Scientist: An arginine projecting from a helix stands out at this site on holo-ACP synthase from Neisseriaceae. The target sequence is: MIYGIGTDLVRIDRIAKMCKSYGGNAVAKKILSRVEALEWPSATNPVTFLAKRFAAKEAFAKAVHTGLRSPVTLRHIGIGHNALGRPEFILEKPLAQWIEEKNIGSIHLSLSDEDNHIIAFVVAEYAK

The starting antibody Fv is: VH: QVQLQQSGPELEKPGASVKISCKASGYDFSYNMLNWVKQSHGKSLEWIGLIFPLRDLTSYNQKFRGKATLTVDKSSSTAYMDLLSLTSEDSAVYFCARADDDTEALAYWGSGTPVTVSS VL: DIELTQSPAIMSASPGEKVTMTCSASSSDITLHWYQQKSGTSPKRWIYDTGGLFSGVPGRFSGSGSGNSYSLTISSVEAEDDATYYCQQTYLPKYTFGSGTKVEIK

Here is the predicted structure of the unmutated complex.
């Protein structure tokens, strides 16, 4: 049973402008979780890396009905990839505990990008 | 209570390798990064590296690449550090430490594992 | 890699004196913490995120700074403050420790 859904659309050049204005590392510090910060230096396209994660986290926040409000924060929502290379959420402990308390189960992520845009789609299920 | 229990003192010869352990309890081992820190006698702290057990992700101080290898056994909640090709400069106390979730400071420390490399 | 320079390396103080030590960073994009270490023991969490005190840290300790320059101050030292103090930055993916400031209480 679906708990919620969320979508977000992000222009890649918006993130590029932030990186030019504040520095890529400063923007990464604001957007990324600790796990993502370990991957960040090896990203082949740093701006797209940040844009995809920002879109995913906004979509996540909509799917759980809170927006970005503690404990649902950019720093607590991590994105990684499973063995098949598919994106998945890796949550910091405070958020993982909150998710369990809300009786939320699996949370699915799909990303697509075309021509300067990233779209993220998130589906959150109730726990069984 | 977060606890980090380290293996006991090691005495080794130059050229040997040693594997030291850090057994964690009182927190979610798989979801938290564990750090390793070196301290030579009478000297400062040096960060060696960290490991994220869930994803087997590591980050190393460049000085220790090729010297130290970080691994975990998630089933026993134990982290390991291998030190290779030991020299007298590797003689030190080695700490494992876990960051605080809220502040990122290294809030939880093991008692340290002394490693002595004899001549 | 980010470099941290602590000063002074060693200082002496008498009980009741105010002491200040510094930590200079090669980059301004850091989060900075402090640790206390007494001889023969593990480092102990002390100050987080520039000026936050961990539970159990005496109120005579304070931290300040921003950008490239940070300091730790003890308003009125006590005998138990005899220790080495390390700064550390935690901007992933790599952490860095300063070289330490040893405080000797007469």
């Amino acid at each position: 049973m679906i708990y919620g859904i969320g979508t977000d659309l992000v222009r890649i050049d918006r993130i590029a402008k932030m990186c030019k204005s504040y520095g890529g590392n400063a923007v990464a510090k604001k957007i990324l979780s600790r796990v993502e910060a370990l991957e960040w230096p090896s990203a082949t396209n740093p701006v797209t890396f940040l844009a995809k994660r920002f879109a995913a986290k906004e979509a996540f926040a909509k799917a759980v009905h809170t927006g970005l409000r503690s404990p649902v924060t950019l720093r607590h929502i991590g994105i990684g990839h499973n063995a098949l290379g598919r994106p998945e959420f890796i949550l910091e402990k405070p958020l993982a505990q909150w998710i369990e308390e809300k009786n939320i189960g699996s949370i699915h992520l799909s990303l697509s990008d075309e021509d300067n845009h990233i779209i993220a789609f998130v589906v959150a299920e109730y726990a069984k | 209570q977060v606890q980090l229990q380290q293996s006991g003192p090691e005495l080794e010869k130059p050229g040997a390798s040693v594997k030291i352990s850090c057994k964690a309890s009182g927190y979610d081992f798989s979801y938290n990064m564990l750090n390793w820190v070196k301290q030579s006698h009478g000297k400062s702290l040096e960060w060696i590296g960290l490991i994220f057990p869930l994803r087997d992700l590591t980050s190393y101080n460049q000085k220790f690449r090729g010297k130290a290898t970080l691994t975990v056994d998630k089933s026993s909640s134990t982290a390991y550090m291998d030190l290779l090709s030991l020299t007298s400069e590797d003689s030190a106390v080695y700490f494992c430490a876990r960051a605080d979730d809220d502040t990122e400071a290294l809030a939880y420390w093991g008692s340290g594992t002394p490693v002595t490399v004899s001549s | 890699d980010i470099e941290l320079t602590q000063s002074p390396a060693i200082m002496s103080a008498s009980p009741g004196e105010k002491v200040t030590m510094t930590c200079s960073a090669s980059s301004s994009d850091i989060t900075l913490h402090w640790y206390q270490q007494k001889s023969g023991t593990s480092p102990k969490r002390w100050i987080y995120d520039t000026g936050g005190l961990f539970s159990g840290v005496p109120g005579r300790f304070s931290g300040s700074g921003s950008g490239n320059s940070y300091s730790l101050t003890i308003s009125s030292v006590e005998a138990e403050d005899d220790a080495t103090y390390y700064c550390q930055q935690t901007y992933l993916p790599k952490y860095t420790f300063g070289s330490g400031t040893k405080v000797e209480i007469k």

Colleague: That arginine is R34, numbering sequentially along each chain. Binder residues are labelled heavy-chain or light-chain, and all others are the target's. Every structure and outcome here is computed, with no experimental confirmation.

Scientist: Heavy-chain L57, in CDR-H2, rests against V35 and L38. Is binding predicted to improve with L57R?

Colleague: Yes, and this becomes the best design so far. Arginine keeps those contacts and adds a salt bridge to E39. Its long stem probably stands in for leucine while its tip reaches the acid.

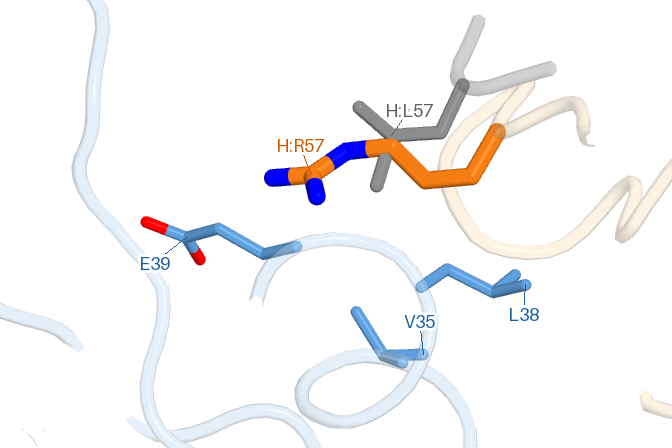
Heavy-chain L57R beside V35, L38 and E39, with the old side chain gray, the new one orange and target residues blue. In every panel, a dashed line is a polar contact in that particular model; the text goes by what most predictions agree on, which may be fewer bonds.

Scientist: Heavy-chain M33, in CDR-H1, now only grazes R34. How would you categorise M33F?

Colleague: Affinity-reducing, in the prediction. The ring lies against R34 and L38, but heavy-chain F52 loses both, and heavy-chain Y31 loses its backbone hydrogen bond to R34. The bulk may displace its neighbours.

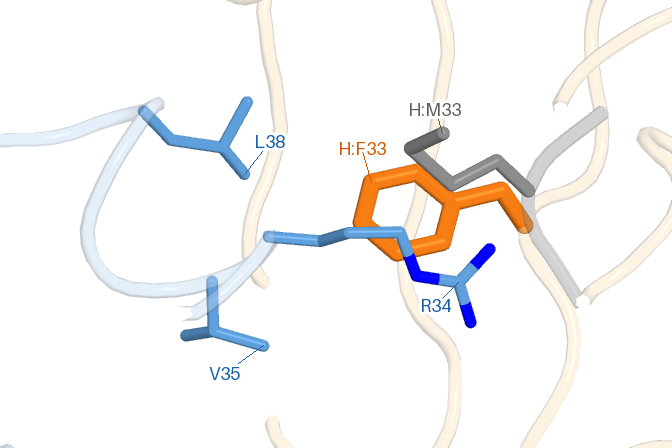
Heavy-chain M33F with R34, V35 and L38.

Scientist: Heavy-chain Y31 makes that bond and touches E92 and K93. Light-chain Y91 contacts N25 and K29, hydrogen-bonding to the N25 backbone. Do heavy-chain Y31I and light-chain Y91K together do anything to binding?

Colleague: Yes, they are predicted to weaken it greatly, leaving no reliable pose. Lysine may repel K29, but neither substitution can be blamed individually.

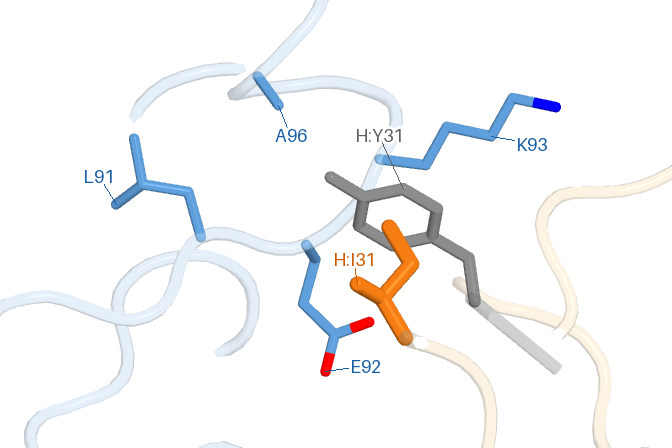
Heavy-chain Y31I with L91, E92, K93 and A96.

Scientist: Light-chain L92, in CDR-L3, sits against R34 and A37. Does L92I bind better?

Colleague: No, it is predicted to bind worse. Isoleucine keeps A37 and reaches W40 and P41 but leaves R34, as does heavy-chain F52. Its different shape may shift how the antibody sits.

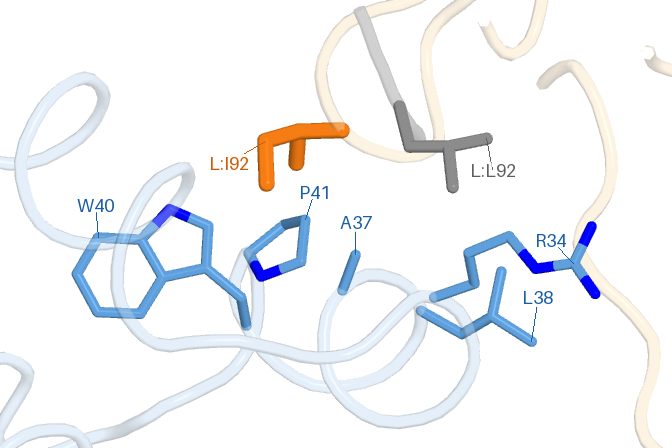
Light-chain L92I with R34, A37, W40 and P41.

Scientist: Heavy-chain D28 lies against K93 and forms a salt bridge with it. Where does D28Q fall?

Colleague: Strongly affinity-reducing, as modelled, with no dependable placement of the antibody. Glutamine is uncharged, which suggests that the charge pair helps anchor CDR-H1.

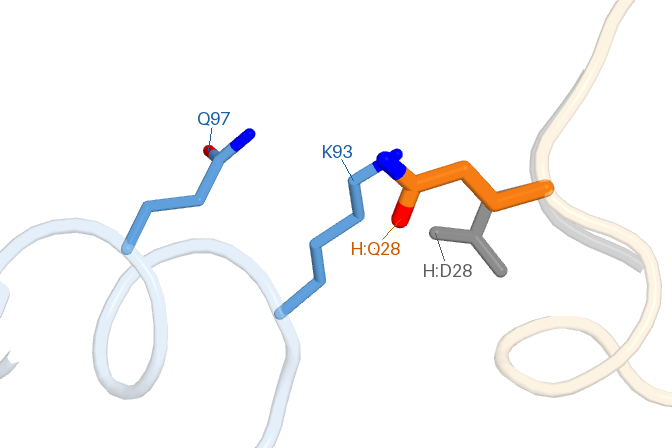
Heavy-chain D28Q, laid onto the earlier design's pose, with K93 and Q97.

Scientist: Heavy-chain L54 touches I90, and heavy-chain Y31 still meets R34, E92 and K93. Does combining Y31M and L54I affect binding?

Colleague: Yes, predicted binding is far weaker, and the pose is uncertain. Both trials removing this tyrosine fare badly, so its ring may matter, though each includes another substitution.

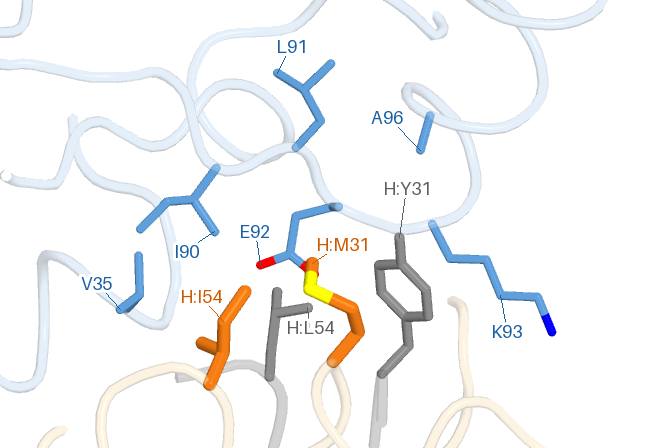
Heavy-chain Y31M and L54I with V35, I90, E92 and K93.

Scientist: Light-chain P93 nestles against L38 and P41. Is P93D an improvement?

Colleague: No, it is predicted to be far worse, with no trustworthy pose. Aspartate probably suits this nonpolar patch poorly, and the loop loses proline's rigidity.

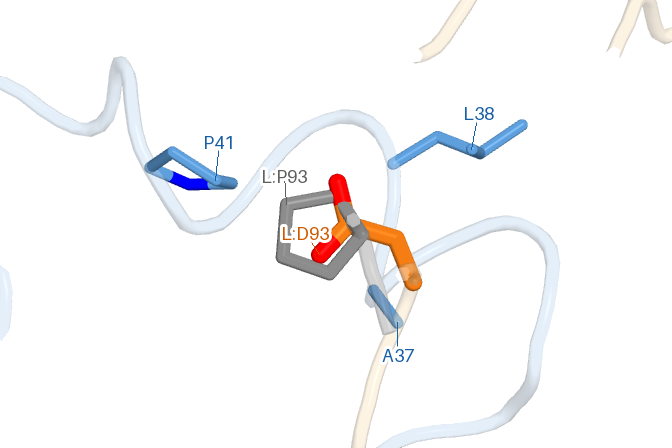
Light-chain P93D with A37, L38 and P41.

Scientist: Light-chain Y91 meets N25 and K29, while light-chain L92 meets R34 and A37. How do you classify Y91R with L92Y?

Colleague: The pair is computed to reduce affinity. Arginine still contacts N25 and K29 but brings its positive charge close to that lysine, and the new tyrosine merely brushes N25. Repulsion and lost packing could both contribute.

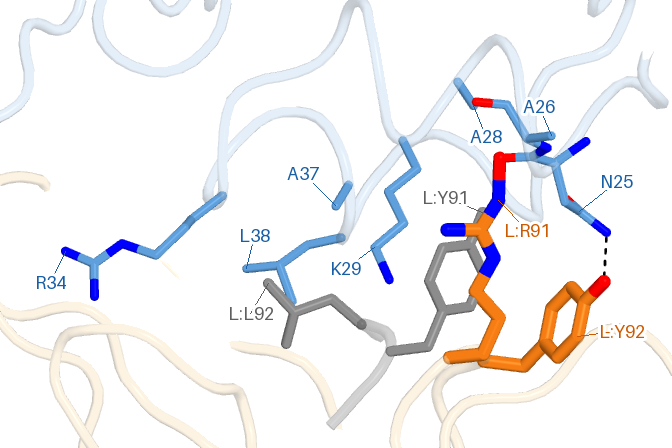
Light-chain Y91R and L92Y with N25, K29, R34 and A37.

Scientist: Back to heavy-chain L54, against I90. Does L54I alone do anything?

Colleague: Yes, it weakens predicted binding, though less than when paired with heavy-chain Y31M. Isoleucine still touches I90, but heavy-chain R57 loses L38. Branching next to the backbone may disturb CDR-H2.

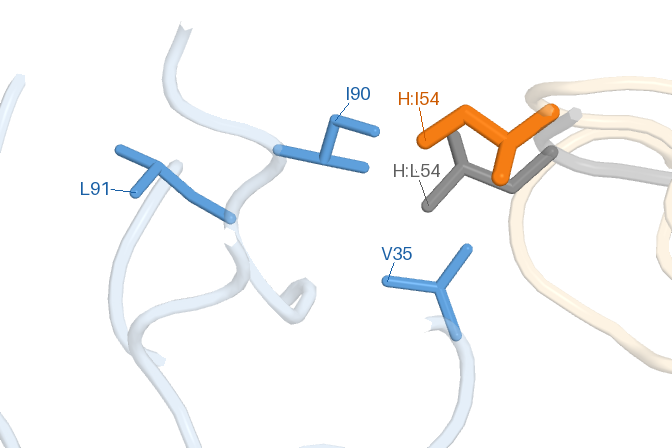
Heavy-chain L54I with V35, I90 and L91.

Scientist: Light-chain Y91 has its contacts with N25 and K29, including that hydrogen bond. Does Y91F bind better?

Colleague: Yes, in the prediction, so it joins heavy-chain L57R in the best design so far. Phenylalanine keeps both contacts without the hydrogen bond. An uncharged ring seems to suit this spot, and the hydroxyl may not repay the cost of shedding water.

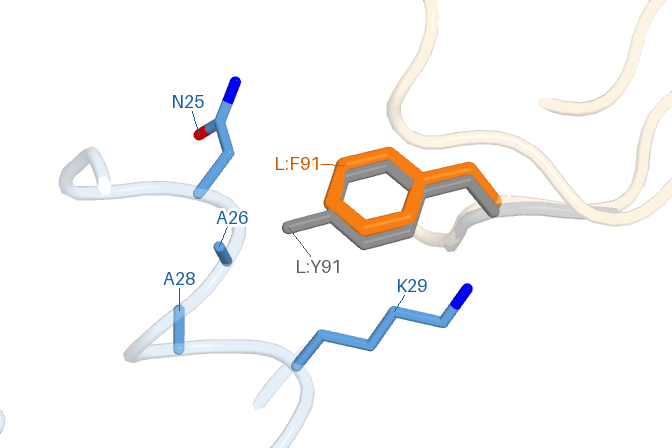
Light-chain Y91F with N25, A28 and K29.

Scientist: Light-chain P93 still touches L38 and P41. Which category fits P93M?

Colleague: Predicted affinity-reducing. Methionine contacts R34, A37 and L38 but leaves P41, and heavy-chain D28 and Y31 lose contacts across the site. Since a nonpolar replacement also falls short, proline's shape probably helps position the antibody.

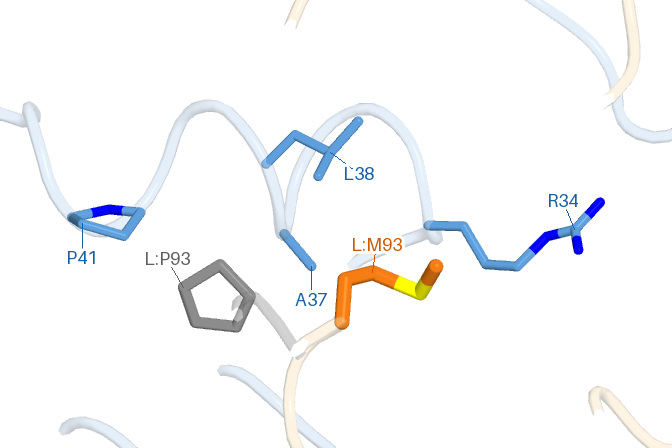
Light-chain P93M with R34, A37, L38 and P41.

Scientist: Heavy-chain N32 has no consistent contact, and light-chain L92 lies against R34 and A37. Do heavy-chain N32Y and light-chain L92T together change binding?

Colleague: Yes, they are predicted to strengthen it, and both enter the best design so far. Tyrosine reaches K93, while threonine makes no lasting contact. Heavy-chain M33 gains V35 and L38, and heavy-chain Y31 trades E92 and its R34 bond for A96. CDR-H1 may seat better, but the credit belongs to the pair.

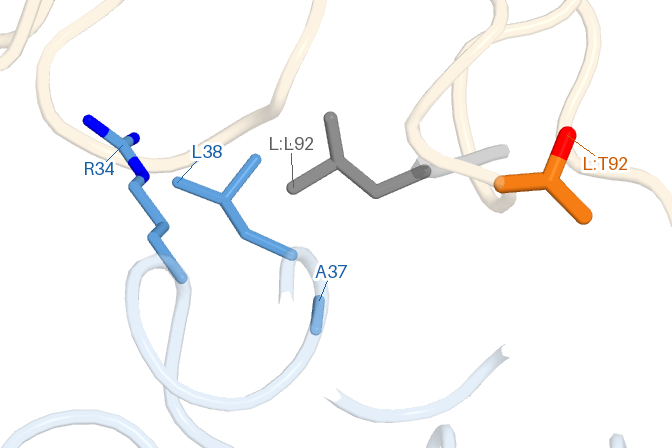
Light-chain L92T with R34, A37 and L38.

Scientist: Heavy-chain L54 now only skims I90. Is binding better with L54V?

Colleague: No, it is predicted to be far worse. Valine loses steady contact, and light-chain D29 loses a hydrogen bond to N25. These changes hardly explain so large a drop, but valine branches like isoleucine, so loop shape may again be involved.

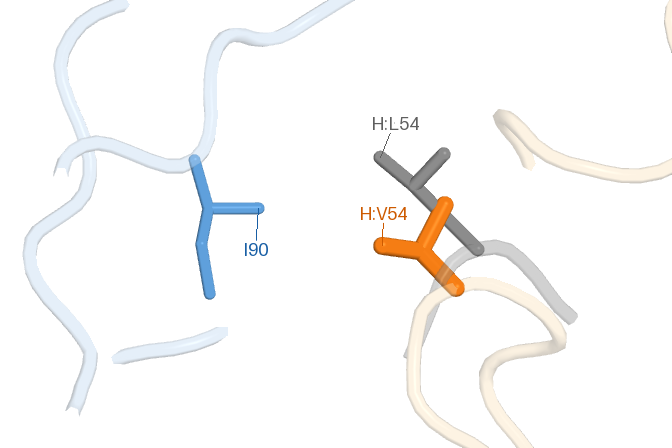
Heavy-chain L54V with I90.

Scientist: Heavy-chain Y32 leans on K93. How would you categorise Y32S?

Colleague: Affinity-reducing, by the prediction. Serine makes no stable contact, heavy-chain M33 loses V35 and heavy-chain F52 loses I90, while bonds to R34 rearrange. The ring probably supports this packing by lying along the lysine's stem.

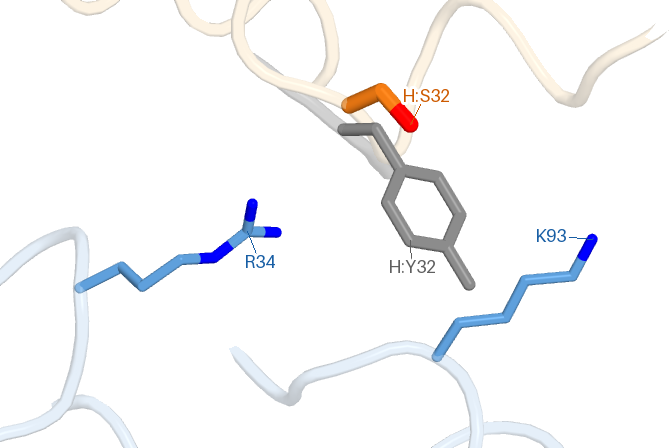
Heavy-chain Y32S with R34 and K93.

Scientist: Heavy-chain D102, in CDR-H3, has a backbone hydrogen bond to R75. Does D102E do anything at all?

Colleague: Not really, it is predicted to be neutral and is not kept. Glutamate loses that bond and just grazes R34 and R75. Retaining the negative charge near these arginines may be enough.

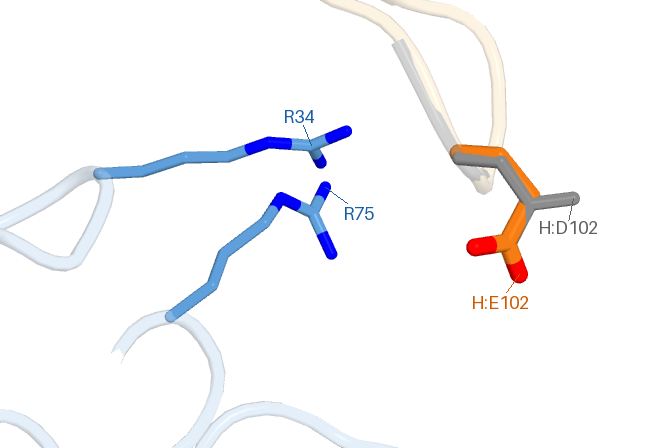
Heavy-chain D102E with R34 and R75.

Scientist: Which design is best overall?

Colleague: The one carrying heavy-chain N32Y and L57R with light-chain Y91F and L92T. It is predicted to bind far better than the start, with a confidently modelled interface. Its sequence is: VH: QVQLQQSGPELEKPGASVKISCKASGYDFSYYMLNWVKQSHGKSLEWIGLIFPLRDRTSYNQKFRGKATLTVDKSSSTAYMDLLSLTSEDSAVYFCARADDDTEALAYWGSGTPVTVSS VL: DIELTQSPAIMSASPGEKVTMTCSASSSDITLHWYQQKSGTSPKRWIYDTGGLFSGVPGRFSGSGSGNSYSLTISSVEAEDDATYYCQQTFTPKYTFGSGTKVEIK

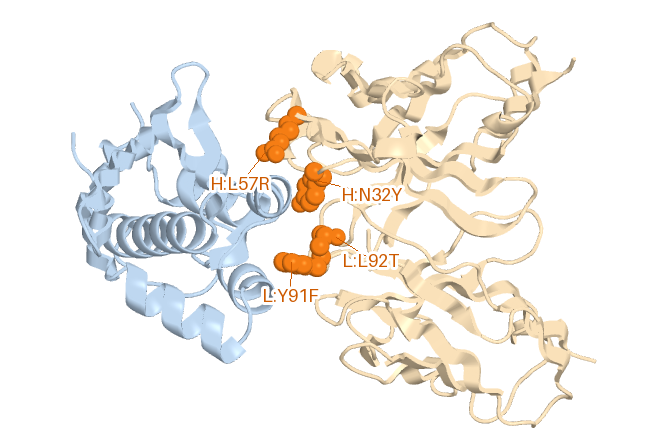
The final complex, with the target pale blue, the binder pale orange and side chains that differ from the start as orange spheres.

Scientist: What does this target want from a binder?

Colleague: The predictions favor acids facing its basic residues. Heavy-chain D28 pairs with K93, and heavy-chain E104 with R34 and R75, while backbone hydrogen bonds also tie CDR-H3 to those arginines. Heavy-chain R55 supplies the opposite pairing with E88, although it and E104 are never varied. Arginine is also favored at heavy-chain 57, where it touches L38, but its E39 salt bridge is absent from the final model.

They also favor aromatic rings along lysines: heavy-chain Y31 and Y32 at K93, and light-chain F91 at K29, reaching N25, A28 and W40 too. The nonpolar patch at V35 and L38 suits flexible methionine at heavy-chain 33, aided by heavy-chain L50 and F52, and proline at light-chain 93.

Avoid neutralising heavy-chain D28, putting a bulky ring at heavy-chain 33, swapping heavy-chain L54 for isoleucine or valine, or replacing light-chain P93, especially with an acid. Positive charge beside K29 also looks unfavorable, though it appears only in paired substitutions.